The target is a DUF2007 domain-containing protein from Bacteroidota.

Target sequence: MEDELKLVFTGSEIEAAFIEELLQENGIGAINRNLLSESIMAGWASGGPEDACELYVEAELAVKAEKIINDYLSSR

Starting antibody Fv, numbered sequentially along each chain: VH: EVQLQQSGAELVKPGASVKLSCTASGFTFTNYFIHWVKQRPEKGLEWIGRINPGSGSTKYDPKFQDKATITADTSSNTAYLQLSSLTSEDTAVYYCAGQEEDVLRYWGQGTTLTVSS VL: DIQMTQSPASLSASVGETVTITCRASGNVFGWLAWYQQKQGKSPQLLVYNADNLADGVPSRFSGSGSGTQYSLKINSLQPEDFGSYYCQHYLNFPYTFGGGTKLEIK

Co-folded model of the target and the binder:
Amino acid sequence: MEDELKLVFTGSEIEAAFIEELLQENGIGAINRNLLSESIMAGWASGGPEDACELYVEAELAVKAEKIINDYLSSR
Amino acid sequence: EVQLQQSGAELVKPGASVKLSCTASGFTFTNYFIHWVKQRPEKGLEWIGRINPGSGSTKYDPKFQDKATITADTSSNTAYLQLSSLTSEDTAVYYCAGQEEDVLRYWGQGTTLTVSS
Amino acid sequence: DIQMTQSPASLSASVGETVTITCRASGNVFGWLAWYQQKQGKSPQLLVYNADNLADGVPSRFSGSGSGTQYSLKINSLQPEDFGSYYCQHYLNFPYTFGGGTKLEIK
């Protein structure tokens, strides 16, 4: 058991913002890491717009967050 | 076999503090979150909070945040629940429980706390 | 915070009857819901987890069901040892709140 952060979603800036809000509405806080912005500021870019953002949650809630995300994605 | 042994009944005066204990045996203590649950006859079960014994990380129900402090001592495989500024509303049975796969699978026998003048 | 409303608060039934206890969440708990049984004078014991999975050693006359905000525990062919209190609990997020309980008494 650990109190670490776990990656639960990778996608575009728009998708990640929506998923972050969806998780917040269900009481699960997430950290949104914008990899494209970080690479541009560092003078190096990796990945494309489709992989620009990563969402992390506490490991203890990761499986629950994944369930919420997967239910949303399968219902669209 | 997994067992959680709780400390004996307590009779304390209003305004005091008390520290209840829950000692684990039959498993690796740091592999399980330890939860504390309050039970008054007319209120049913109330979740107080939980601790990760390995890191000391805690989560509490907001209504217990200023009442309860949960700690753990990995050297003695013991979790503790400290209750402060005791009132008659704190009179209850307190259970510790071990979490496995998000559910409370292992329960201690309960400790009766009576707060009386 | 998600609140759990459990009904009925008390229930009288005879051995052999089928009873159903319900639990309503104030928000979707996505099946992260457990049922516990507590016999008088004893600690709670896990009966059902993830809405519909029986814990080890629980008789098949118990069943859980539900999704979203509505969940039920059903006891078929009630036995003398089934009398006691029953609690639901969600564990989607913190706090992991319990329902108010259902006291099942022999008629």
């Amino acid at each position: 058991m650990e109190d670490e952060l776990k990656l639960v979603f990778t996608g575009s800036e728009i998708e990640a913002a929506f998923i972050e809000e969806l998780l917040q509405e269900n009481g699960i806080g997430a950290i949104n890491r914008n990899l494209l912005s970080e690479s541009i500021m560092a003078g190096w870019a990796s990945g494309g717009p489709e992989d620009a953002c990563e969402l992390y949650v506490e490991a203890e809630l990761a499986v629950k967050a994944e369930k919420i995300i997967n239910d949303y994605l399968s219902s669209r | 076999e997994v067992q959680l042994q709780q400390s004996g009944a307590e009779l304390v005066k209003p305004g005091a503090s008390v520290k209840l204990s829950c000692t684990a045996s039959g498993f690796t203590f740091t592999n399980y979150f330890i939860h504390w649950v309050k039970q008054r006859p007319e209120k049913g079960l109330e979740w107080i909070g939980r601790i990760n014994p390995g890191s000391g990380s805690t989560k509490y129900d907001p209504k217990f945040q200023d009442k309860a402090t949960i700690t753990a001592d990995t050297s003695s495989n013991t979790a503790y629940l400290q209750l402060s500024s005791l009132t008659s509303e704190d009179t209850a049975v307190y259970y510790c429980a071990g979490q496995e796969e998000d559910v409370l699978r292992y329960w201690g026998q309960g400790t009766t706390l009576t707060v009386s003048s | 915070d998600i609140q759990m409303t459990q009904s009925p608060a008390s229930l009288s039934a005879s051995v052999g009857e089928t009873v159903t206890i319900t639990c309503r969440a104030s928000g979707n708990v996505f099946g992260w819901l457990a049922w516990y049984q507590q016999k008088q004078g004893k600690s709670p014991q896990l009966l059902v987890y993830n809405a519909d999975n029986l814990a080890d050693g629980v008789p098949s006359r118990f069943s859980g069901s539900g999704s979203g905000t509505q969940y039920s525990l059903k006891i078929n062919s009630l036995q003398p040892e089934d009398f006691g209190s029953y609690y639901c609990q969600h564990y989607l997020n913190f706090p992991y709140t319990f329902g108010g309980g259902t006291k099942l008494e022999i008629k």

Nothing here is measured: every structure and every effect on binding is a computed prediction.

## Trial 1: heavy-chain position 30

Introduced into the starting design, the first reference, heavy-chain Thr30 to Ile produces no net change in predicted binding. This CDR-H1 threonine only grazes target Met1, and isoleucine finds no lasting partner. Heavy-chain Ser57 loses its hydrogen bond to target Asp3, apparently at little cost. The reference stands.

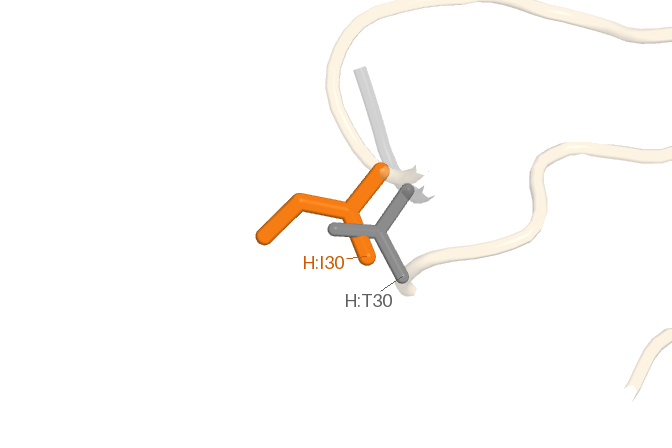
Heavy-chain Thr30 to Ile, with the old side chain gray and the new one orange; target residues, blue in the close-ups, are too distant to appear here. Throughout, dashed lines are the polar contacts of just the one model drawn; the discussion ignores those that don't recur across predictions.

## Trial 2: light-chain position 94

After light-chain Phe94 to Tyr, the binder is expected to show a loss in affinity relative to the reference. The CDR-L3 phenylalanine rests against target Glu60, whereas the variant cannot be placed reliably on the target. Tyrosine adds only a hydroxyl, which may lack room or a suitable partner. Phenylalanine stays.

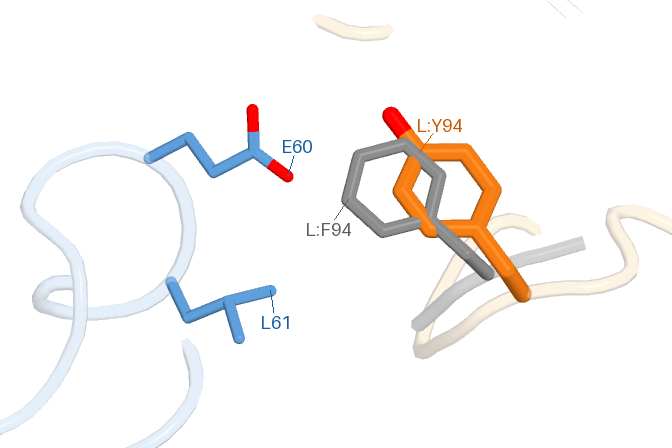
Light-chain Phe94 to Tyr, with target Glu60 and Leu61.

## Trial 3: light-chain position 92

The predicted outcome of light-chain Leu92 to Tyr is a large loss in target engagement. Leu92, in CDR-L3, lies against target Lys64, whose long hydrocarbon stem can make a good partner for an aliphatic side chain. With the larger, more polar tyrosine, the binding geometry becomes uncertain. The mutation is dropped.

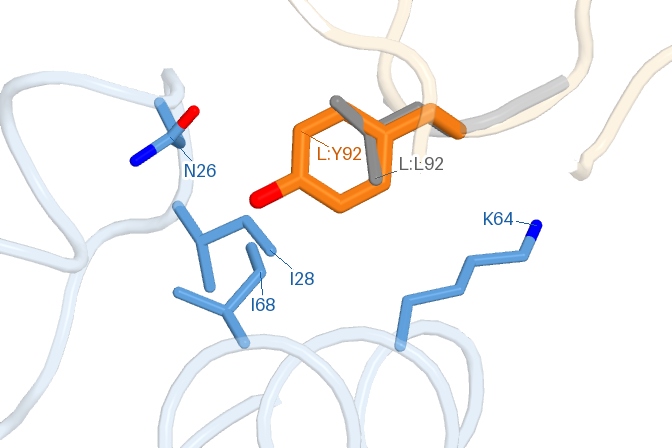
Light-chain Leu92 to Tyr, overlaid on the earlier design's pose, with target Asn26, Ile28, Lys64 and Ile68.

## Trial 4: heavy-chain position 32

For heavy-chain Tyr32 to Asp, modelled affinity is higher than that of the reference. The CDR-H1 tyrosine only brushes target Met1, and aspartate makes no persistent contact. Elsewhere, light-chain Phe94 gains a contact with target Leu61, while heavy-chain Phe33 leaves target Met1 and heavy-chain Ser55 loses its hydrogen bond to target Asp3.

The benefit may be indirect, with the binder settling toward the helical surface around Leu61. This variant becomes the reference.

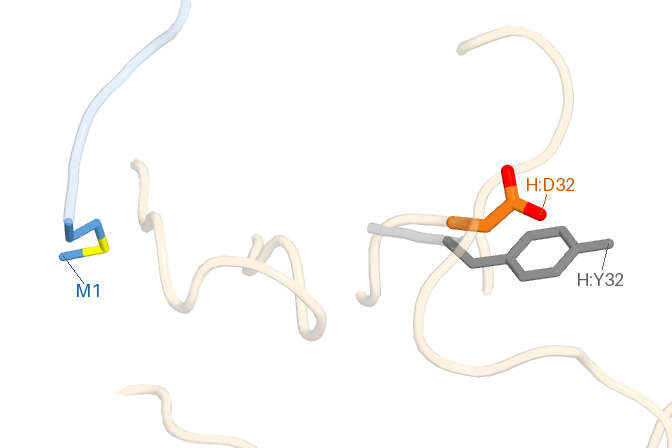
Heavy-chain Tyr32 to Asp, with target Met1.

## Trial 5: light-chain position 92

Light-chain Leu92 to Tyr, now alongside heavy-chain Asp32, is computed to bind far more weakly than the reference. Leucine's contact with target Lys64 again gives way to an uncertain placement, so the heavy-chain change does not make tyrosine tolerable here. Leucine is retained.

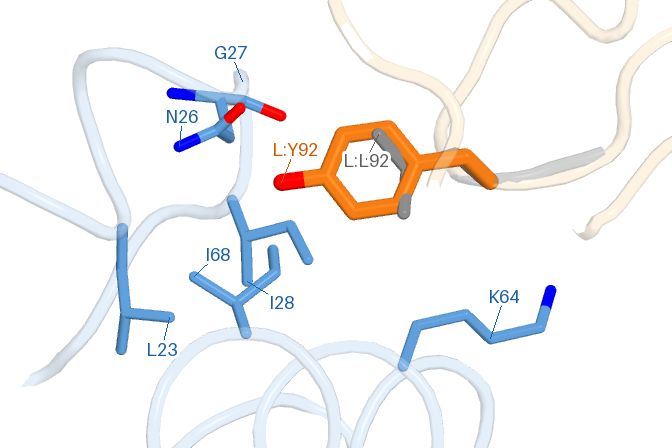
Light-chain Leu92 to Tyr, overlaid on the earlier design's pose, with target Leu23, Asn26, Gly27, Ile28, Lys64 and Ile68.

## Trial 6: light-chain position 92

With light-chain Leu92 to His, predicted binding is severely impaired. Histidine is smaller than tyrosine, yet it too yields no dependable model of the complex. Both are flat and partly polar, and may be poor substitutes for a branched hydrocarbon beside target Lys64. The reference is unchanged.

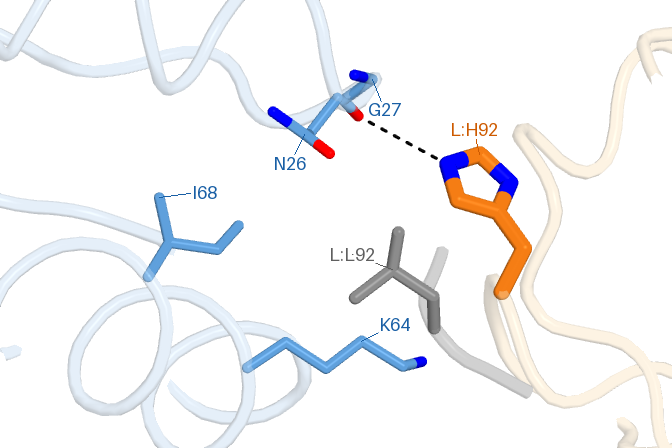
Light-chain Leu92 to His, with target Asn26, Gly27, Lys64 and Ile68.

## Trial 7: light-chain position 32

Introduced into the reference, light-chain Trp32 to Thr produces a loss in predicted binding. The CDR-L1 tryptophan covers target Val63 and Lys64, while threonine touches target Lys67 instead. Light-chain Phe30 picks up target Asp71 and light-chain Leu92 picks up target Ile68, but these additions evidently do not compensate. A small polar side chain probably leaves too much of the helix uncovered. Threonine is not adopted.

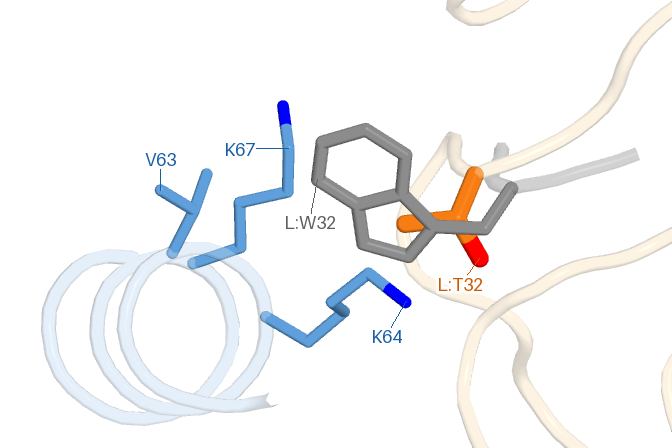
Light-chain Trp32 to Thr, with target Val63, Lys64 and Lys67.

## Trial 8: light-chain position 94

After light-chain Phe94 to Tyr, this time with heavy-chain Asp32 present, the binder is expected to lose much of its affinity. Phenylalanine here lies against both Glu60 and Leu61 of the target, whereas tyrosine keeps only a glancing contact with Glu60. Together with trial 2, this suggests a snug site that suits a wholly nonpolar ring. The mutation is discarded.

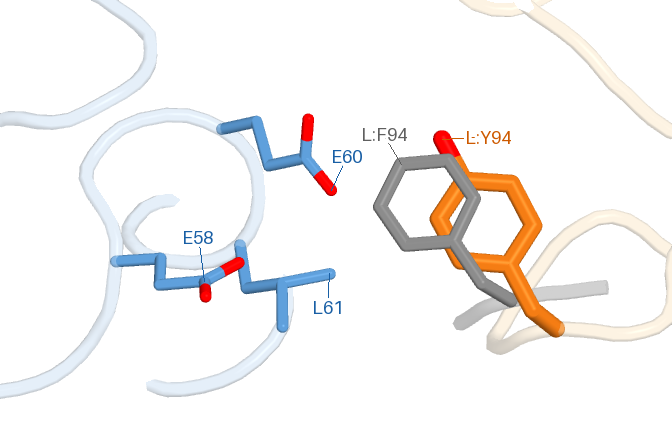
Light-chain Phe94 to Tyr, with target Glu58, Glu60 and Leu61.

## Trial 9: light-chain position 30

The computed outcome of light-chain Phe30 to Lys is a steep loss in engagement. The CDR-L1 ring sits against target Asn26 and Ile68, and with lysine no reliable binding arrangement emerges. A flexible, charged side chain is probably poor cover for isoleucine, and nearby target Lys67 may repel it. Phe30 remains.

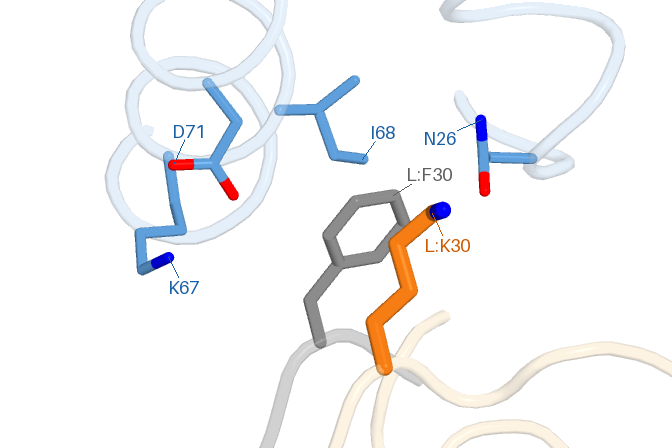
Light-chain Phe30 to Lys, with target Asn26, Lys67, Ile68 and Asp71.

## Trial 10: heavy-chain position 56

For heavy-chain Gly56 to Ala, predicted affinity is similar to that of the reference. This CDR-H2 glycine is at the margin of the interface, just skimming target Met1, and alanine forms no stable contact. The added methyl seems to be tolerated but unused, so it is not carried forward.

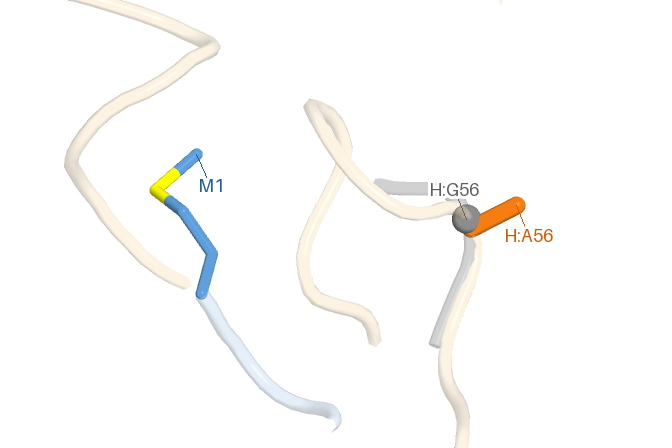
Heavy-chain Gly56 to Ala, with target Met1.

## Trial 11: heavy-chain position 59

Heavy-chain Lys59 to Asn is computed to give much weaker binding. The CDR-H2 lysine forms a salt bridge with Glu58, on a strand of the target. Asparagine has neither its charge nor its reach, which plausibly explains why the variant has no well-defined position on the target. Lysine is kept.

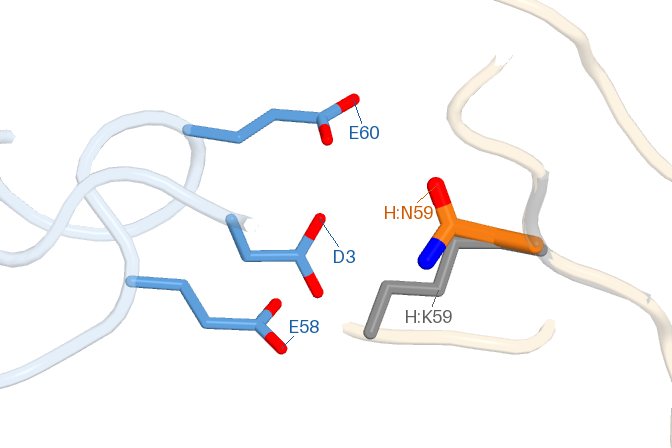
Heavy-chain Lys59 to Asn, overlaid on the earlier design's pose, with target Asp3, Glu58 and Glu60.

## Trial 12: light-chain position 96

With light-chain Tyr96 to Gln, predicted binding is improved. The CDR-L3 tyrosine hydrogen-bonds to target Lys64, while glutamine has no lasting contact with the target. The contacts do not explain the gain, though they show that this hydrogen bond is dispensable. The variant becomes the reference.

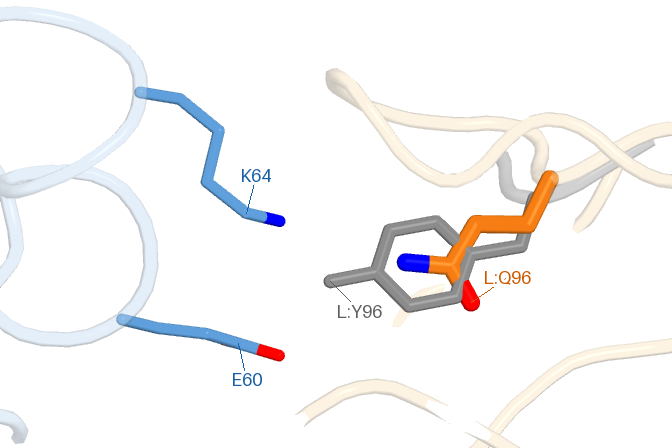
Light-chain Tyr96 to Gln, with target Glu60 and Lys64.

## Trial 13: light-chain position 92

Introduced into the reference, light-chain Leu92 to Glu produces a large loss in predicted binding. An acid might seem a natural partner for target Lys64, yet leucine's contact is replaced by an unresolved binding mode. Tyrosine, histidine and glutamate all bring polar atoms and a different shape, suggesting that this site depends on a close nonpolar fit. Leucine stays.

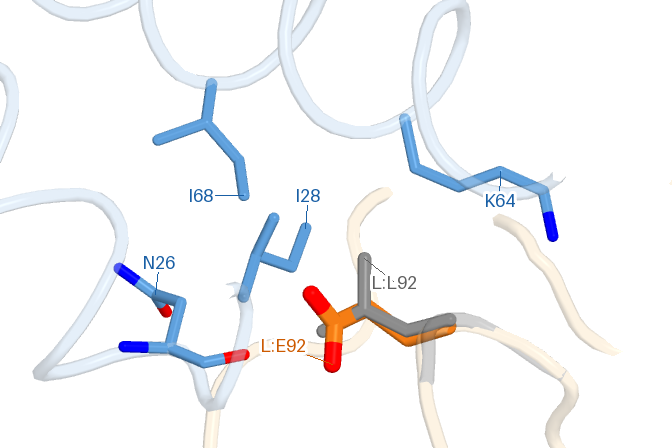
Light-chain Leu92 to Glu, overlaid on the earlier design's pose, with target Asn26, Ile28, Lys64 and Ile68.

## Trial 14: light-chain position 32

After light-chain Trp32 to Phe, the binder is expected to gain affinity over the reference. Phenylalanine preserves tryptophan's contacts with target Val63 and Lys64 and adds target Lys67. Threonine also reaches Lys67 but gives up the others, so the advantage probably lies in a compact ring that spans the whole patch. This variant becomes the reference.

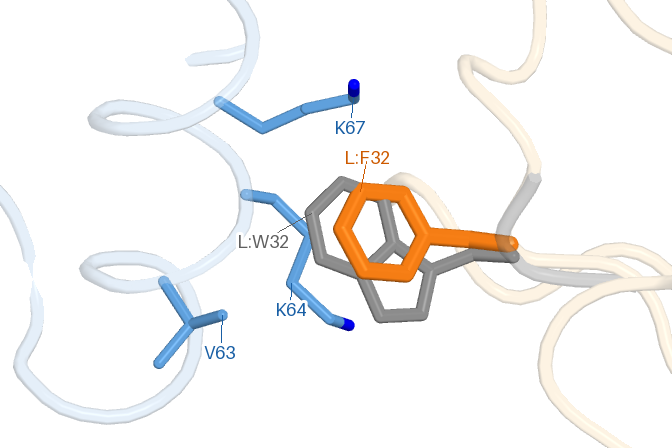
Light-chain Trp32 to Phe, with target Val63, Lys64 and Lys67.

## Trial 15: light-chain position 93

The modelled outcome of light-chain Asn93 to Tyr is a major loss in engagement. The CDR-L3 asparagine hydrogen-bonds to the backbone of target Asn26 and nestles against target Gly27. With tyrosine the complex cannot be modelled with confidence, perhaps because a bulky ring cannot reproduce so close an approach to the main chain. Asparagine is retained.

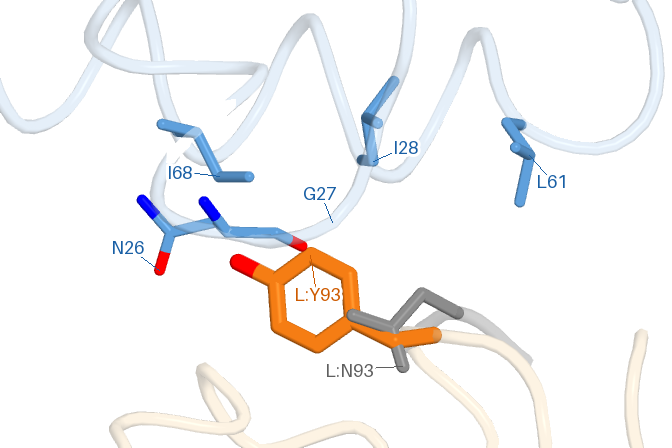
Light-chain Asn93 to Tyr, overlaid on the earlier design's pose, with target Asn26, Gly27, Ile28, Leu61 and Ile68.

## What the target asks of a binder

The best design is that of trial 14, combining heavy-chain Tyr32 to Asp with light-chain Tyr96 to Gln and Trp32 to Phe. It is predicted to bind far better than the starting design, and its interface is modelled with confidence.

Final sequence: VH: EVQLQQSGAELVKPGASVKLSCTASGFTFTNDFIHWVKQRPEKGLEWIGRINPGSGSTKYDPKFQDKATITADTSSNTAYLQLSSLTSEDTAVYYCAGQEEDVLRYWGQGTTLTVSS VL: DIQMTQSPASLSASVGETVTITCRASGNVFGFLAWYQQKQGKSPQLLVYNADNLADGVPSRFSGSGSGTQYSLKINSLQPEDFGSYYCQHYLNFPQTFGGGTKLEIK

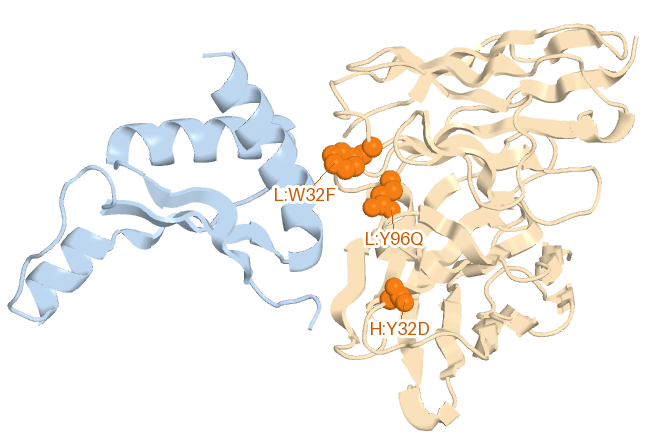
The final complex, with the target pale blue, the binder pale orange and the side chains that differ from the start as orange spheres.

The predictions favor nonpolar light-chain side chains along the target helix running from Glu60 to Ile68. Phe94 covers target Glu60 and Leu61, Phe32 spans Val63, Lys64 and Lys67, Leu92 lies against Lys64, and Phe30 meets Lys67 and Ile68 as well as Asn26. Beside them, the small amide of light-chain Asn93 suits the backbone of target Asn26.

The heavy chain supplies complementary charge, with Lys59 paired to target Glu58, Arg50 to target Glu60 and Asp102 to target Lys64. Of these, only Lys59 is tested by mutation. Also untested are the backbone hydrogen bond from light-chain Tyr91 to target Lys64, the contacts of heavy-chain Phe33 with target Glu2 and Glu60, and that of heavy-chain Asn52 with Glu2.

Aspartate at heavy-chain 32 and glutamine at light-chain 96 are favored over tyrosine, although neither makes a steady target contact. The mutations at heavy-chain 30 and 56 make little difference, and the hydrogen bonds to target Asp3 appear expendable.

In the light chain, the predictions argue against a charge at 30, a small polar residue at 32, polar or aromatic replacements at 92, a bulky ring at 93 and an added hydroxyl at 94. In the heavy chain, they argue against exchanging the long, positive side chain at 59 for a short, neutral one.